Notes on a nanobody interface with an MmcQ/YjbR family protein

The target is an MmcQ/YjbR family DNA-binding protein from Acidobacteriota, and the sequence shown may be one domain of it. The binder is a nanobody, a single antibody domain that reaches its target mainly through three loops, CDR1, CDR2 and CDR3. The site poses a mixed chemical problem. Much of it is helical and rich in acidic side chains, which invite positive charge, but basic residues sit among the acids and repel it. Between them lie greasy patches that offer nothing to a charged group. A good binder has to match each kind of surface with the right kind of side chain.

Every structure and every outcome below is a computed prediction; none comes from a laboratory measurement.

Target sequence: MMNAEHFRRIALQMEGAIEGAHMGHPDFRVNGRIFATLHPDLQRGMVKLTPEQQQRFTRENPEMFVPESGAWGRQGCTRVRLDLVGEDALGETITLAWQNTTRKNVVGQAKPKRKTRSIPPSPKR
Starting binder sequence: QVQLQESGGGLVQAGGSLRLSCAVSGITVSLALMYWYRQAPGKQRELVAIINRDGRITYADSAKGRFTISRDNTKNTVYLQMDNLKPEDTAVYYCNAFRNFNPYWGQGTQVTVSS

Modelled complex:
């Protein structure tokens, strides 16, 4: 029972996450690489899982998580039905996509020109 | 007022063990998505483990087989048991709670693993 704003909020809470919006497709990037997107209809999202993670989520929740078509799906790109997914599964899959993408930080990756934010510690009272 | 307080960090020899605790007040840990992250100097913060509200657990590859996340609902506390520690596990470890689309972070606890 999520919507595009919920997806966006979760994605932008990831450390270093930046929203792009090119050609009407919101995307969410870390270190210059996309880890998640919103479909133009704003009813579906995409998360870049590993093939192993994708298999787990699609097996456990086939109505909520569907592989993308073609080579993208075989590489782990996974479509999320926002109207069916719960907060826990959405939070977990976006976090995994973010982690997968930060772990692809290889030799020679240029520092992004966009402002990168660390996730701050929670305020204490 | 939501507060998360990590403890249990310290200096340990490679191969050793530590147990981190995250004491939570202001929210119920069984009603939140609970995370452990870590951050080494000069590196981006990385996921270590997740425990969902229903108790389902997910580990990052670096943690699998060596670290165990658990939750004690009576103490409103989340734990990270870290075994067979390696120098590359040296980092500040952070507890994070996510509830109602709001993140809550602890201040972190330092873990230092000497060779």
């Amino acid at each position: 029972m999520m919507n595009a704003e919920h997806f966006r909020r979760i994605a932008l809470q990831m450390e270093g996450a930046i929203e792009g919006a090119h050609m009407g497709h919101p995307d969410f990037r870390v270190n210059g690489r996309i880890f998640a997107t919103l479909h133009p209809d704003l009813q579906r999202g995409m998360v870049k899982l590993t093939p192993e993670q994708q298999q787990r989520f699609t097996r456990e929740n086939p109505e909520m998580f569907v592989p993308e078509s073609g080579a993208w799906g075989r590489q782990g790109c996974t479509r999320v039905r926002l109207d069916l997914v719960g907060e826990d599964a959405l939070g977990e899959t976006i976090t995994l996509a973010w982690q997968n993408t930060t772990r692809k930080n290889v030799v020679g990756q240029a520092k992004p020109k966009r402002k990168t934010r660390s996730i701050p510690p929670s305020p204490k009272r | 007022q939501v507060q998360l307080q990590e403890s249990g960090g310290g200096l340990v020899q490679a191969g050793g063990s530590l147990r981190l605790s995250c004491a939570v007040s202001g929210i119920t840990v069984s009603l939140a998505l609970m995370y452990w992250y870590r951050q080494a100097p000069g590196k981006q913060r990385e996921l270590v483990a997740i425990i969902n509200r229903d108790g389902r657990i997910t580990y990052a590859d670096s943690a699998k087989g060596r670290f165990t996340i658990s939750r004690d609902n009576t103490k409103n506390t989340v734990y990270l048991q870290m075994d067979n520690l390696k120098p590359e596990d040296t980092a500040v470890y952070y507890c994070n709670a996510f509830r109602n689309f709001n993140p809550y972070w602890g201040q972190g606890t330092q873990v230092t693993v000497s060779s």

Residues are numbered sequentially along each chain, so both proteins have an R56, and the text says which is meant. In the starting model, the binder's CDR1 residues L33 and Y35 meet target G91 and T95. In CDR2, R53 pairs with target D88, R56 with target E60 and E92, and T58 sits by target R56, E92 and L96. CDR3 lies along target H6, R9, I10, Q13 and E87. Framework residues Y37, Q44, R45 and L47 cover target W98, T102, E15, T95 and Q99. This design is the first baseline.

Trial 1 makes the substitution F98L in CDR3. F98 of the binder rests against target I10, Q13 and E87, a greasy residue flanked by two polar ones. The variant ranks higher than the baseline, and L98 is carried forward. In the new model L98 keeps its contact with I10 and E87 but gives up Q13, while binder N52 now also touches target D88. A likely reading is that a smaller greasy side chain is enough to cover I10, though the contacts alone do not fully explain the gain.

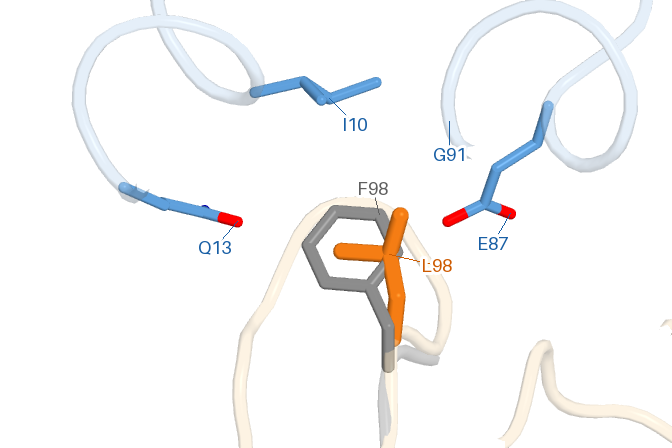
Close-up of F98L, with the old side chain in gray, the new one in orange, and target residues I10, Q13, E87 and G91 in blue. Here and below, any dashes link polar atoms that lie close in one sampled model; the text goes by what most predictions agree on, which may be fewer bonds.

Trial 2 makes the substitution N100D, also in CDR3. N100 uses its backbone to hydrogen-bond target E87. The variant ranks level with the baseline, which stays as it is. D100 keeps the same backbone bond, although its negative charge now sits near the negative charge of E87. Since the bond does not depend on the side chain, it probably offsets whatever mild repulsion the new charge brings.

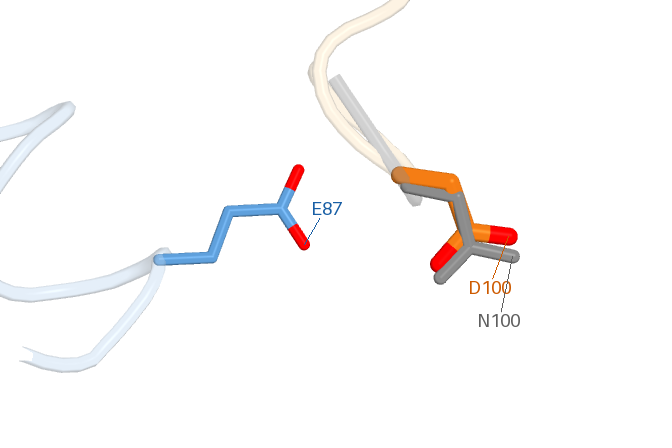
Close-up of N100D beside target E87.

Trial 3 makes a different substitution at the same position, N100G, which removes the side chain altogether. The starting point is again the backbone hydrogen bond to target E87. This time the variant ranks lower, and the baseline is kept. The bond to E87 is still present in the model, so the listed contacts do not account for the loss. One possible cause is glycine's extra flexibility, which may leave the loop less well held in its binding shape.

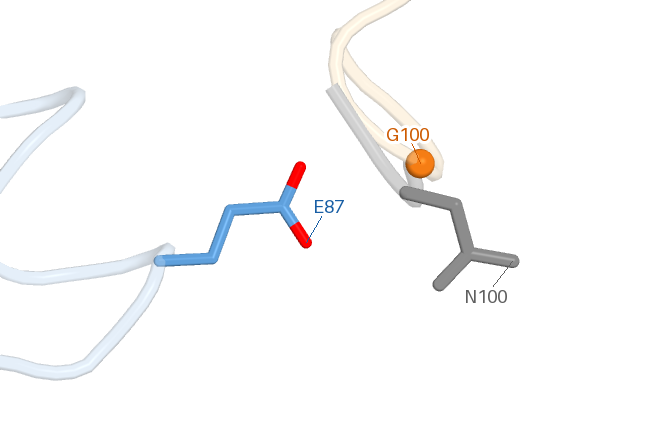
Close-up of N100G beside target E87.

Trial 4 joins three substitutions, R53Y/R99Y/N102G. Binder R53, in CDR2, forms a salt bridge with target D88, rests against it, and adds a backbone hydrogen bond to it. In CDR3, R99 only grazes target E87, and N102 has no lasting contact. The variant ranks far lower and is dropped. The prediction does not settle on a dependable placement for it, so there are no new contacts to read. Losing the positive charge opposite D88 is a plausible contributor, but the trial cannot separate the three changes.

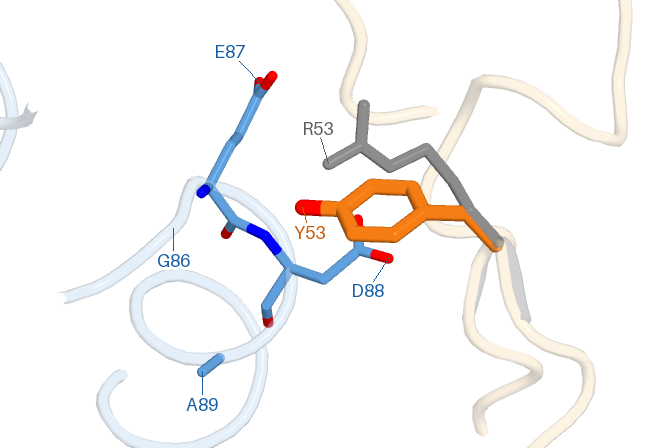
Close-up of R53Y, laid onto the earlier design's pose, with target residues G86, E87, D88 and A89.

Trial 5 makes the substitution T58K in CDR2. T58 hydrogen-bonds target R56 and E92 and rests on target L96. The variant ranks far lower, and the baseline stands. Here too the model offers no trustworthy placement. A likely reason is charge: lysine brings a positive group next to the target's own R56, where a small neutral side chain sat before.

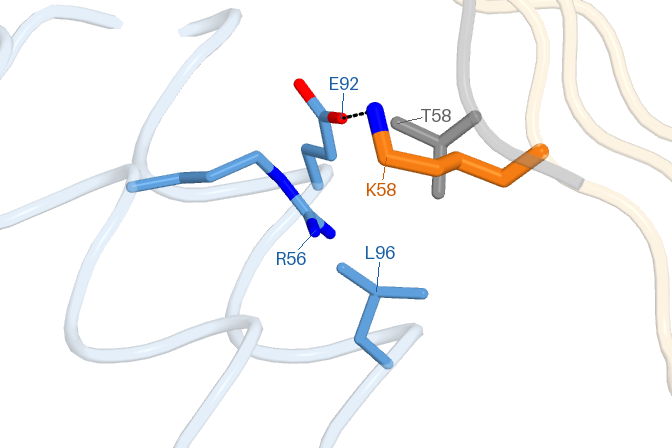
Close-up of T58K near target R56, E92 and L96.

Trial 6 returns to that position with T58S, a change that removes one methyl group and keeps the hydroxyl. The contacts at stake are the same: hydrogen bonds to target R56 and E92, and packing on L96. The outcome is essentially unchanged, so T58 is retained. S58 keeps both hydrogen bonds and loses the contact with L96. This suggests that a small polar group matters more here than the methyl group does.

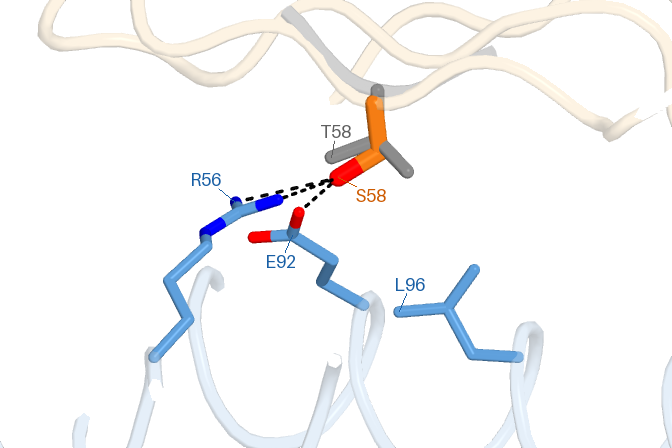
Close-up of T58S near target R56, E92 and L96.

Trial 7 makes the substitution R99S in CDR3. R99 makes only marginal contact with target E87. The variant is predicted to bind about as well as the baseline, which is not replaced. S99 is just as marginal. Elsewhere, binder R53 gains a salt bridge with E87, while F101 loses a backbone hydrogen bond to target Q13. With so little contact to lose at position 99, a neutral result is unsurprising.

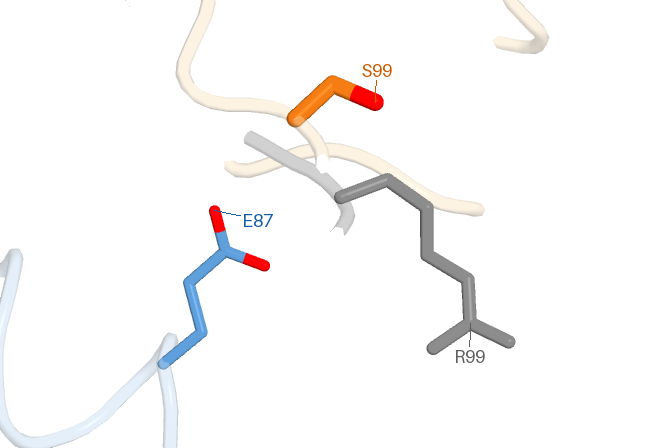
Close-up of R99S near target E87.

Trial 8 makes the substitution F101R in CDR3. F101 is the broadest contact of that loop: its ring lies against target M2, H6, R9, I10 and E87, and its backbone hydrogen-bonds Q13 and E87. The variant is predicted to impair binding, and F101 stays. R101 hydrogen-bonds H6 and the backbone of M1, and its own backbone bonds R9 and E87, but the packing shrinks to H6 alone. The new polar contacts probably do not repay the loss of greasy contact with M2 and I10.

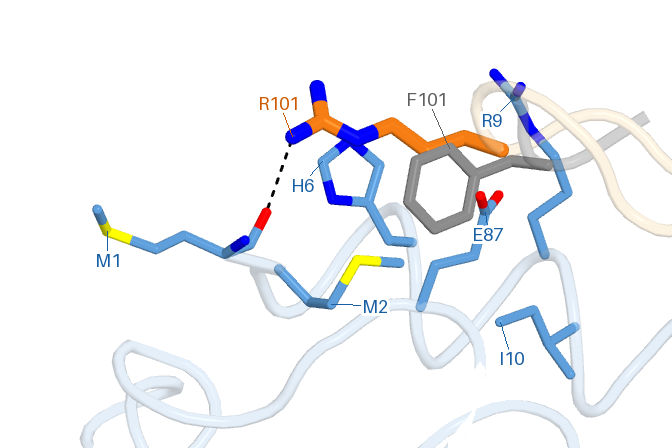
Close-up of F101R near target M1, M2, H6, R9, I10 and E87.

Trial 9 joins L33Y/Y35W/F101I. In CDR1, L33 touches target G91, and Y35 both rests on T95 and hydrogen-bonds it. F101 has the wide contact just described. The variant ranks far lower, and the baseline is unchanged. No reliable arrangement emerges from the model, so the new side chains cannot be assigned contacts. Three contact residues change size or shape at once, which may be too much for the surface to absorb, but no single one can be blamed.

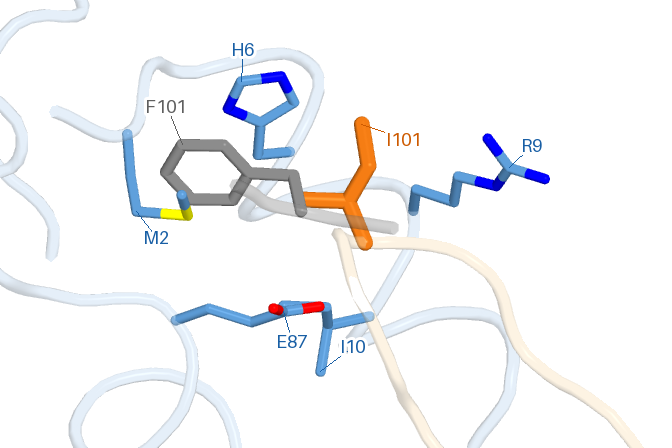
Close-up of F101I near target M2, H6, R9, I10 and E87.

Trial 10 makes the substitution P103S, near the end of CDR3. P103 rests on target Q13. The variant ranks higher and becomes the baseline, now carrying L98 and S103. S103 still touches Q13 and adds a backbone hydrogen bond to it. Proline's backbone is more limited in hydrogen bonding than serine's, so the swap plausibly opens up a contact that was unavailable before.

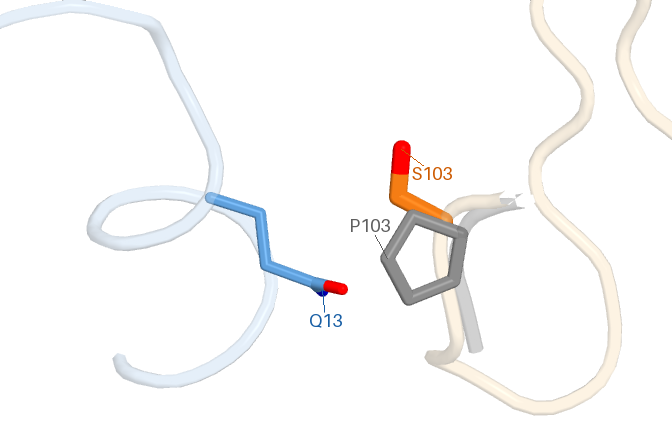
Close-up of P103S beside target Q13.

Trial 11 joins L31S/N100D/F101Y. L31, in CDR1, has no lasting contact with the target. N100 has its backbone bond to target E87. F101 rests on M2, H6, R9, I10 and E87, with backbone bonds to R9, Q13 and E87. The combination is predicted to improve binding, and all three substitutions are carried forward. S31 still touches nothing. D100 keeps its backbone bond, with its charge close to that of E87. Y101 keeps H6, I10, E87 and all its backbone bonds but no longer packs on M2 or R9, and binder R53 gains a salt bridge with E87. Tyrosine is still aromatic, so it can plausibly fill the same role as phenylalanine. N100D made no difference alone on an earlier baseline, but nothing here isolates the source of the gain.

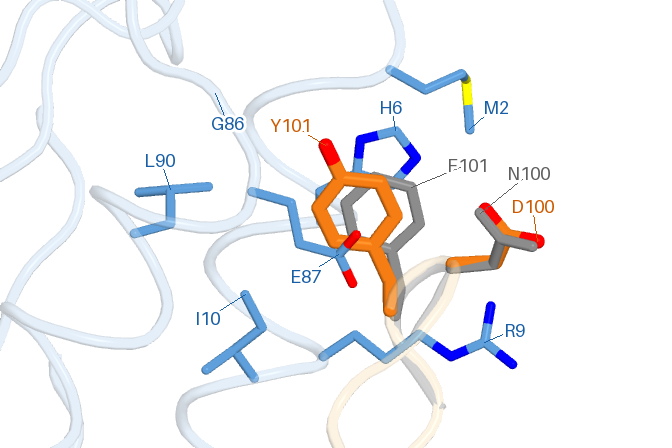
Close-up of F101Y and N100D near target M2, H6, R9, I10, G86, E87 and L90.

Trial 12 tests T58K again, now on the improved baseline. T58 here hydrogen-bonds target R56 and rests on L96. The variant ranks far lower, as it did on the earlier background, and T58 remains. This time the new side chain can be followed: K58 lies against target F57 and has lost both earlier contacts, and binder R56 no longer sits near the target's R56. The result again fits the idea that a positive charge is poorly placed beside that arginine.

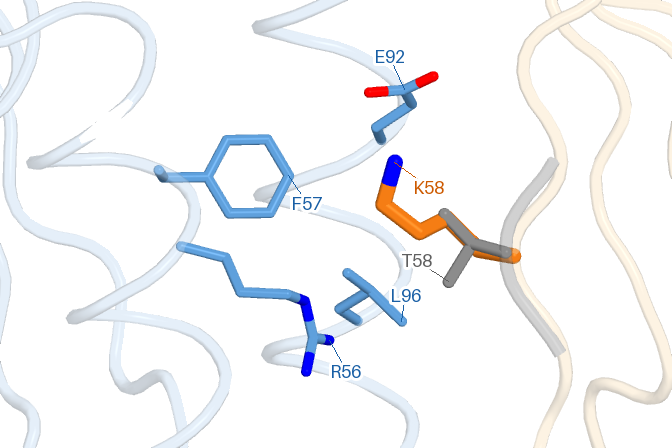
Close-up of T58K near target R56, F57, E92 and L96.

Trial 13 joins L33Y/N52H/R53Y. In the current baseline L33 touches target D88, G91 and E92. N52 touches D88 and hydrogen-bonds E92. R53 forms salt bridges with E87 and D88, rests on D88, and adds a backbone bond to it. The variant ranks far lower and is set aside. The model gives no dependable position for the new residues. The loss of arginine's charge beside two acids is a reasonable suspect, with the caveat that two neighbors change with it.

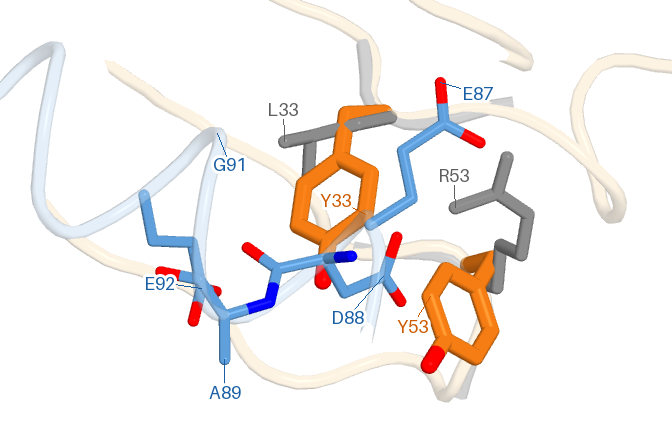
Close-up of L33Y and R53Y, laid onto the earlier design's pose, with target residues E87, D88, A89, G91 and E92.

Trial 14 joins L33I/Y35V/R99I. L33 touches target D88, G91 and E92. Y35 rests on T95, hydrogen-bonds it, and uses its side chain to bond the backbone of G91. R99 barely reaches E87. The modelled interaction becomes much weaker, and the baseline holds. I33 keeps only D88, V35 has no lasting contact, and I99 is as peripheral as R99 was. Valine is smaller than tyrosine and has no hydroxyl, so losing the contacts at position 35 probably contributes, though the trial does not isolate it.

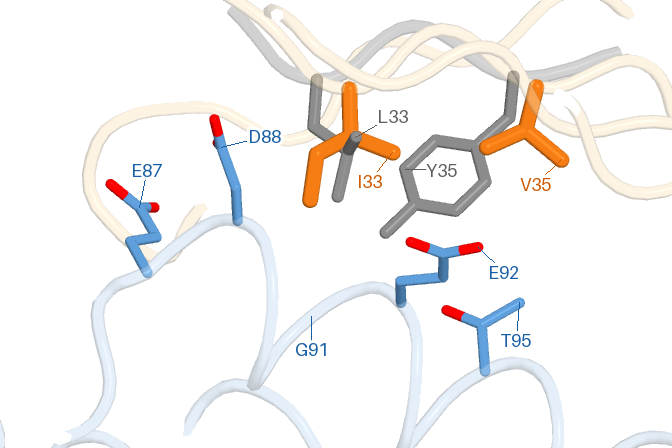
Close-up of L33I and Y35V near target E87, D88, G91, E92 and T95.

Trial 15 joins N52R/D100N/Y101M. N52 touches target D88 and hydrogen-bonds E92, D100 has its backbone bond to E87, and Y101 rests on H6, I10 and E87 with backbone bonds to R9, Q13 and E87. The variant ranks level with the baseline, so nothing changes. R52 replaces the hydrogen bond to E92 with a salt bridge, N100 keeps the backbone bond, and M101 keeps every contact of Y101 and adds R9. Y35, however, loses its bond to the backbone of G91. Each new side chain broadly suits its surroundings, which may be why the sum is neutral.

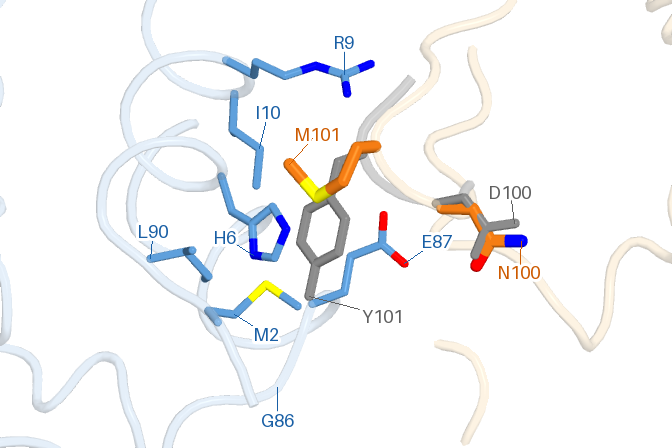
Close-up of Y101M and D100N near target M2, H6, R9, I10, G86, E87 and L90.

Trial 16 makes the substitution N102T in CDR3. In this baseline N102 hydrogen-bonds target R9. The prediction barely distinguishes the variant from the baseline, which is kept. T102 loses that bond and only brushes Q13. The bond to R9 therefore seems to add little in the model, perhaps because neighboring residues already hold this stretch in place.

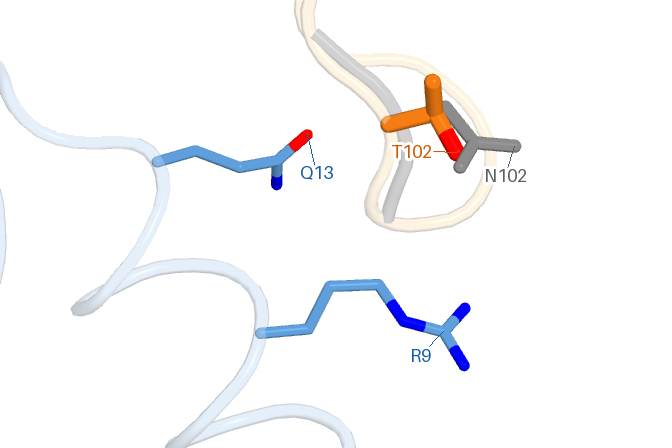
Close-up of N102T near target R9 and Q13.

Trial 17 makes the substitution I57V in CDR2. I57 lies at the margin of the interface, barely reaching the target's R56. The outcome is again a tie, and I57 stays. V57 is equally marginal. The two side chains are both greasy and differ by a single carbon, so little change is expected.

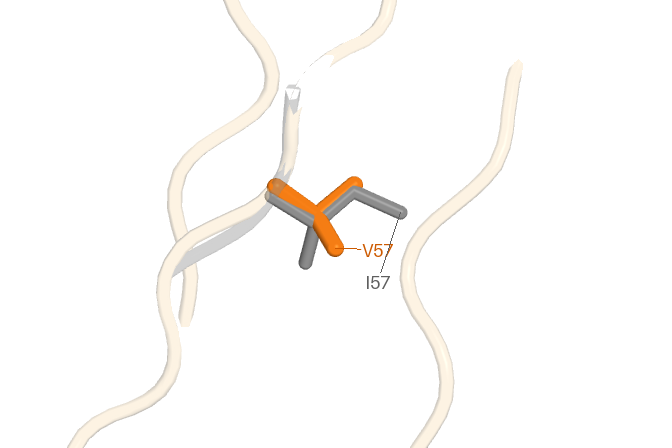
Close-up of I57V, where no target residue is close enough to be drawn.

Trial 18 joins R53H/R56K/D100R. Binder R53 forms salt bridges with target E87 and D88, along with its backbone bond to D88. Binder R56 pairs with target E60 while sitting near the target's R56. D100 has its backbone bond to E87. The variant ranks far lower and is not adopted. H53 keeps the backbone bond and the contact with D88 but loses both salt bridges. K56 keeps the pairing with E60, and R100 keeps the backbone bond. L33 also loses D88, and Y101 loses I10. Histidine carries less positive charge than arginine at neutral pH, so the change at 53 is a plausible part of the damage, but not a proven one.

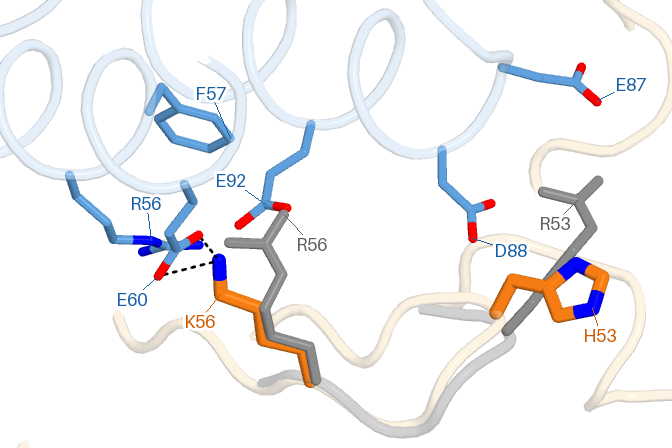
Close-up of R56K and R53H near target R56, F57, E60, E87, D88 and E92.

Trial 19 makes the substitution L33K in CDR1. L33 touches target D88, G91 and E92. The variant ranks far lower, and L33 remains. The model finds no convincing placement for it. With two acids close by, lysine might look attractive on charge alone, but the prediction does not bear that out. Burying a charged group where a greasy one sat is probably costly.

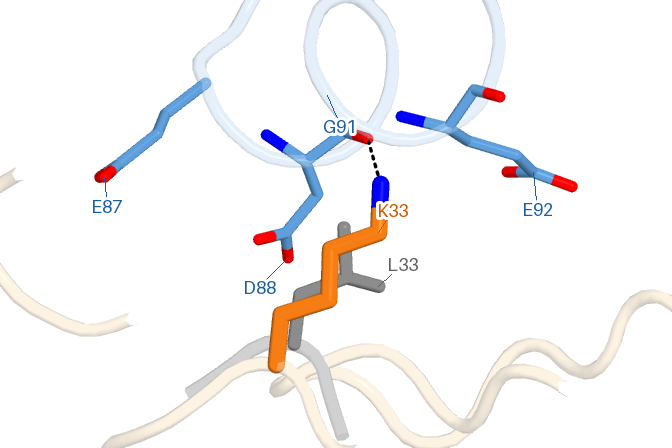
Close-up of L33K near target E87, D88, G91 and E92.

The best design is therefore the baseline set in trial 11. It differs from the start by L31S, F98L, N100D, F101Y and P103S, and it ranks far higher than the start, with a confidently predicted interface.

Final binder sequence: QVQLQESGGGLVQAGGSLRLSCAVSGITVSSALMYWYRQAPGKQRELVAIINRDGRITYADSAKGRFTISRDNTKNTVYLQMDNLKPEDTAVYYCNALRDYNSYWGQGTQVTVSS

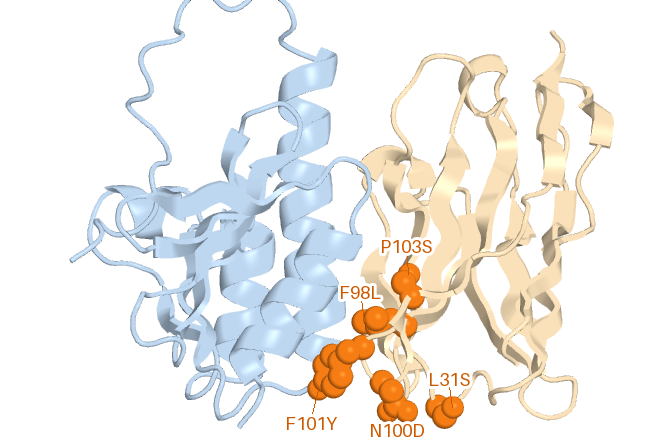
The whole final complex, with the target in pale blue, the binder in pale orange, and the side chains that differ from the start shown as orange spheres.

What does this target want from a binder? At position 33, beside target D88, G91 and E92, the predictions favor leucine. Lysine alone is strongly disfavored, and tyrosine and isoleucine appear only in combinations that fall far behind. At 35, tyrosine covers T95 and can also bond G91; tryptophan and valine likewise fail only in company, so their own cost is unknown.

In CDR2, the predictions favor arginine at 53, facing the acids E87 and D88. Every combination that replaces it ranks far lower, though it is never tested alone. Position 58 calls for a small side chain with a hydroxyl, threonine or serine, and lysine should be avoided there, beside the target's R56. Position 52 accepts asparagine, and arginine is tolerated within a neutral combination.

In CDR3, the predictions favor leucine over phenylalanine at 98, against I10, and serine over proline at 103, against Q13. Position 101 suits a large side chain that can pack along H6 and I10: phenylalanine and tyrosine both serve, methionine is tolerated in combination, and arginine is disfavored. At 100, asparagine and aspartate perform alike, while glycine is worse. Positions 57, 99 and 102 tolerate the modest single changes tried and look like poor places to seek large gains. Framework residues Y37, Q44, R45 and L47 also touch the target, but they are never varied, so their importance remains open.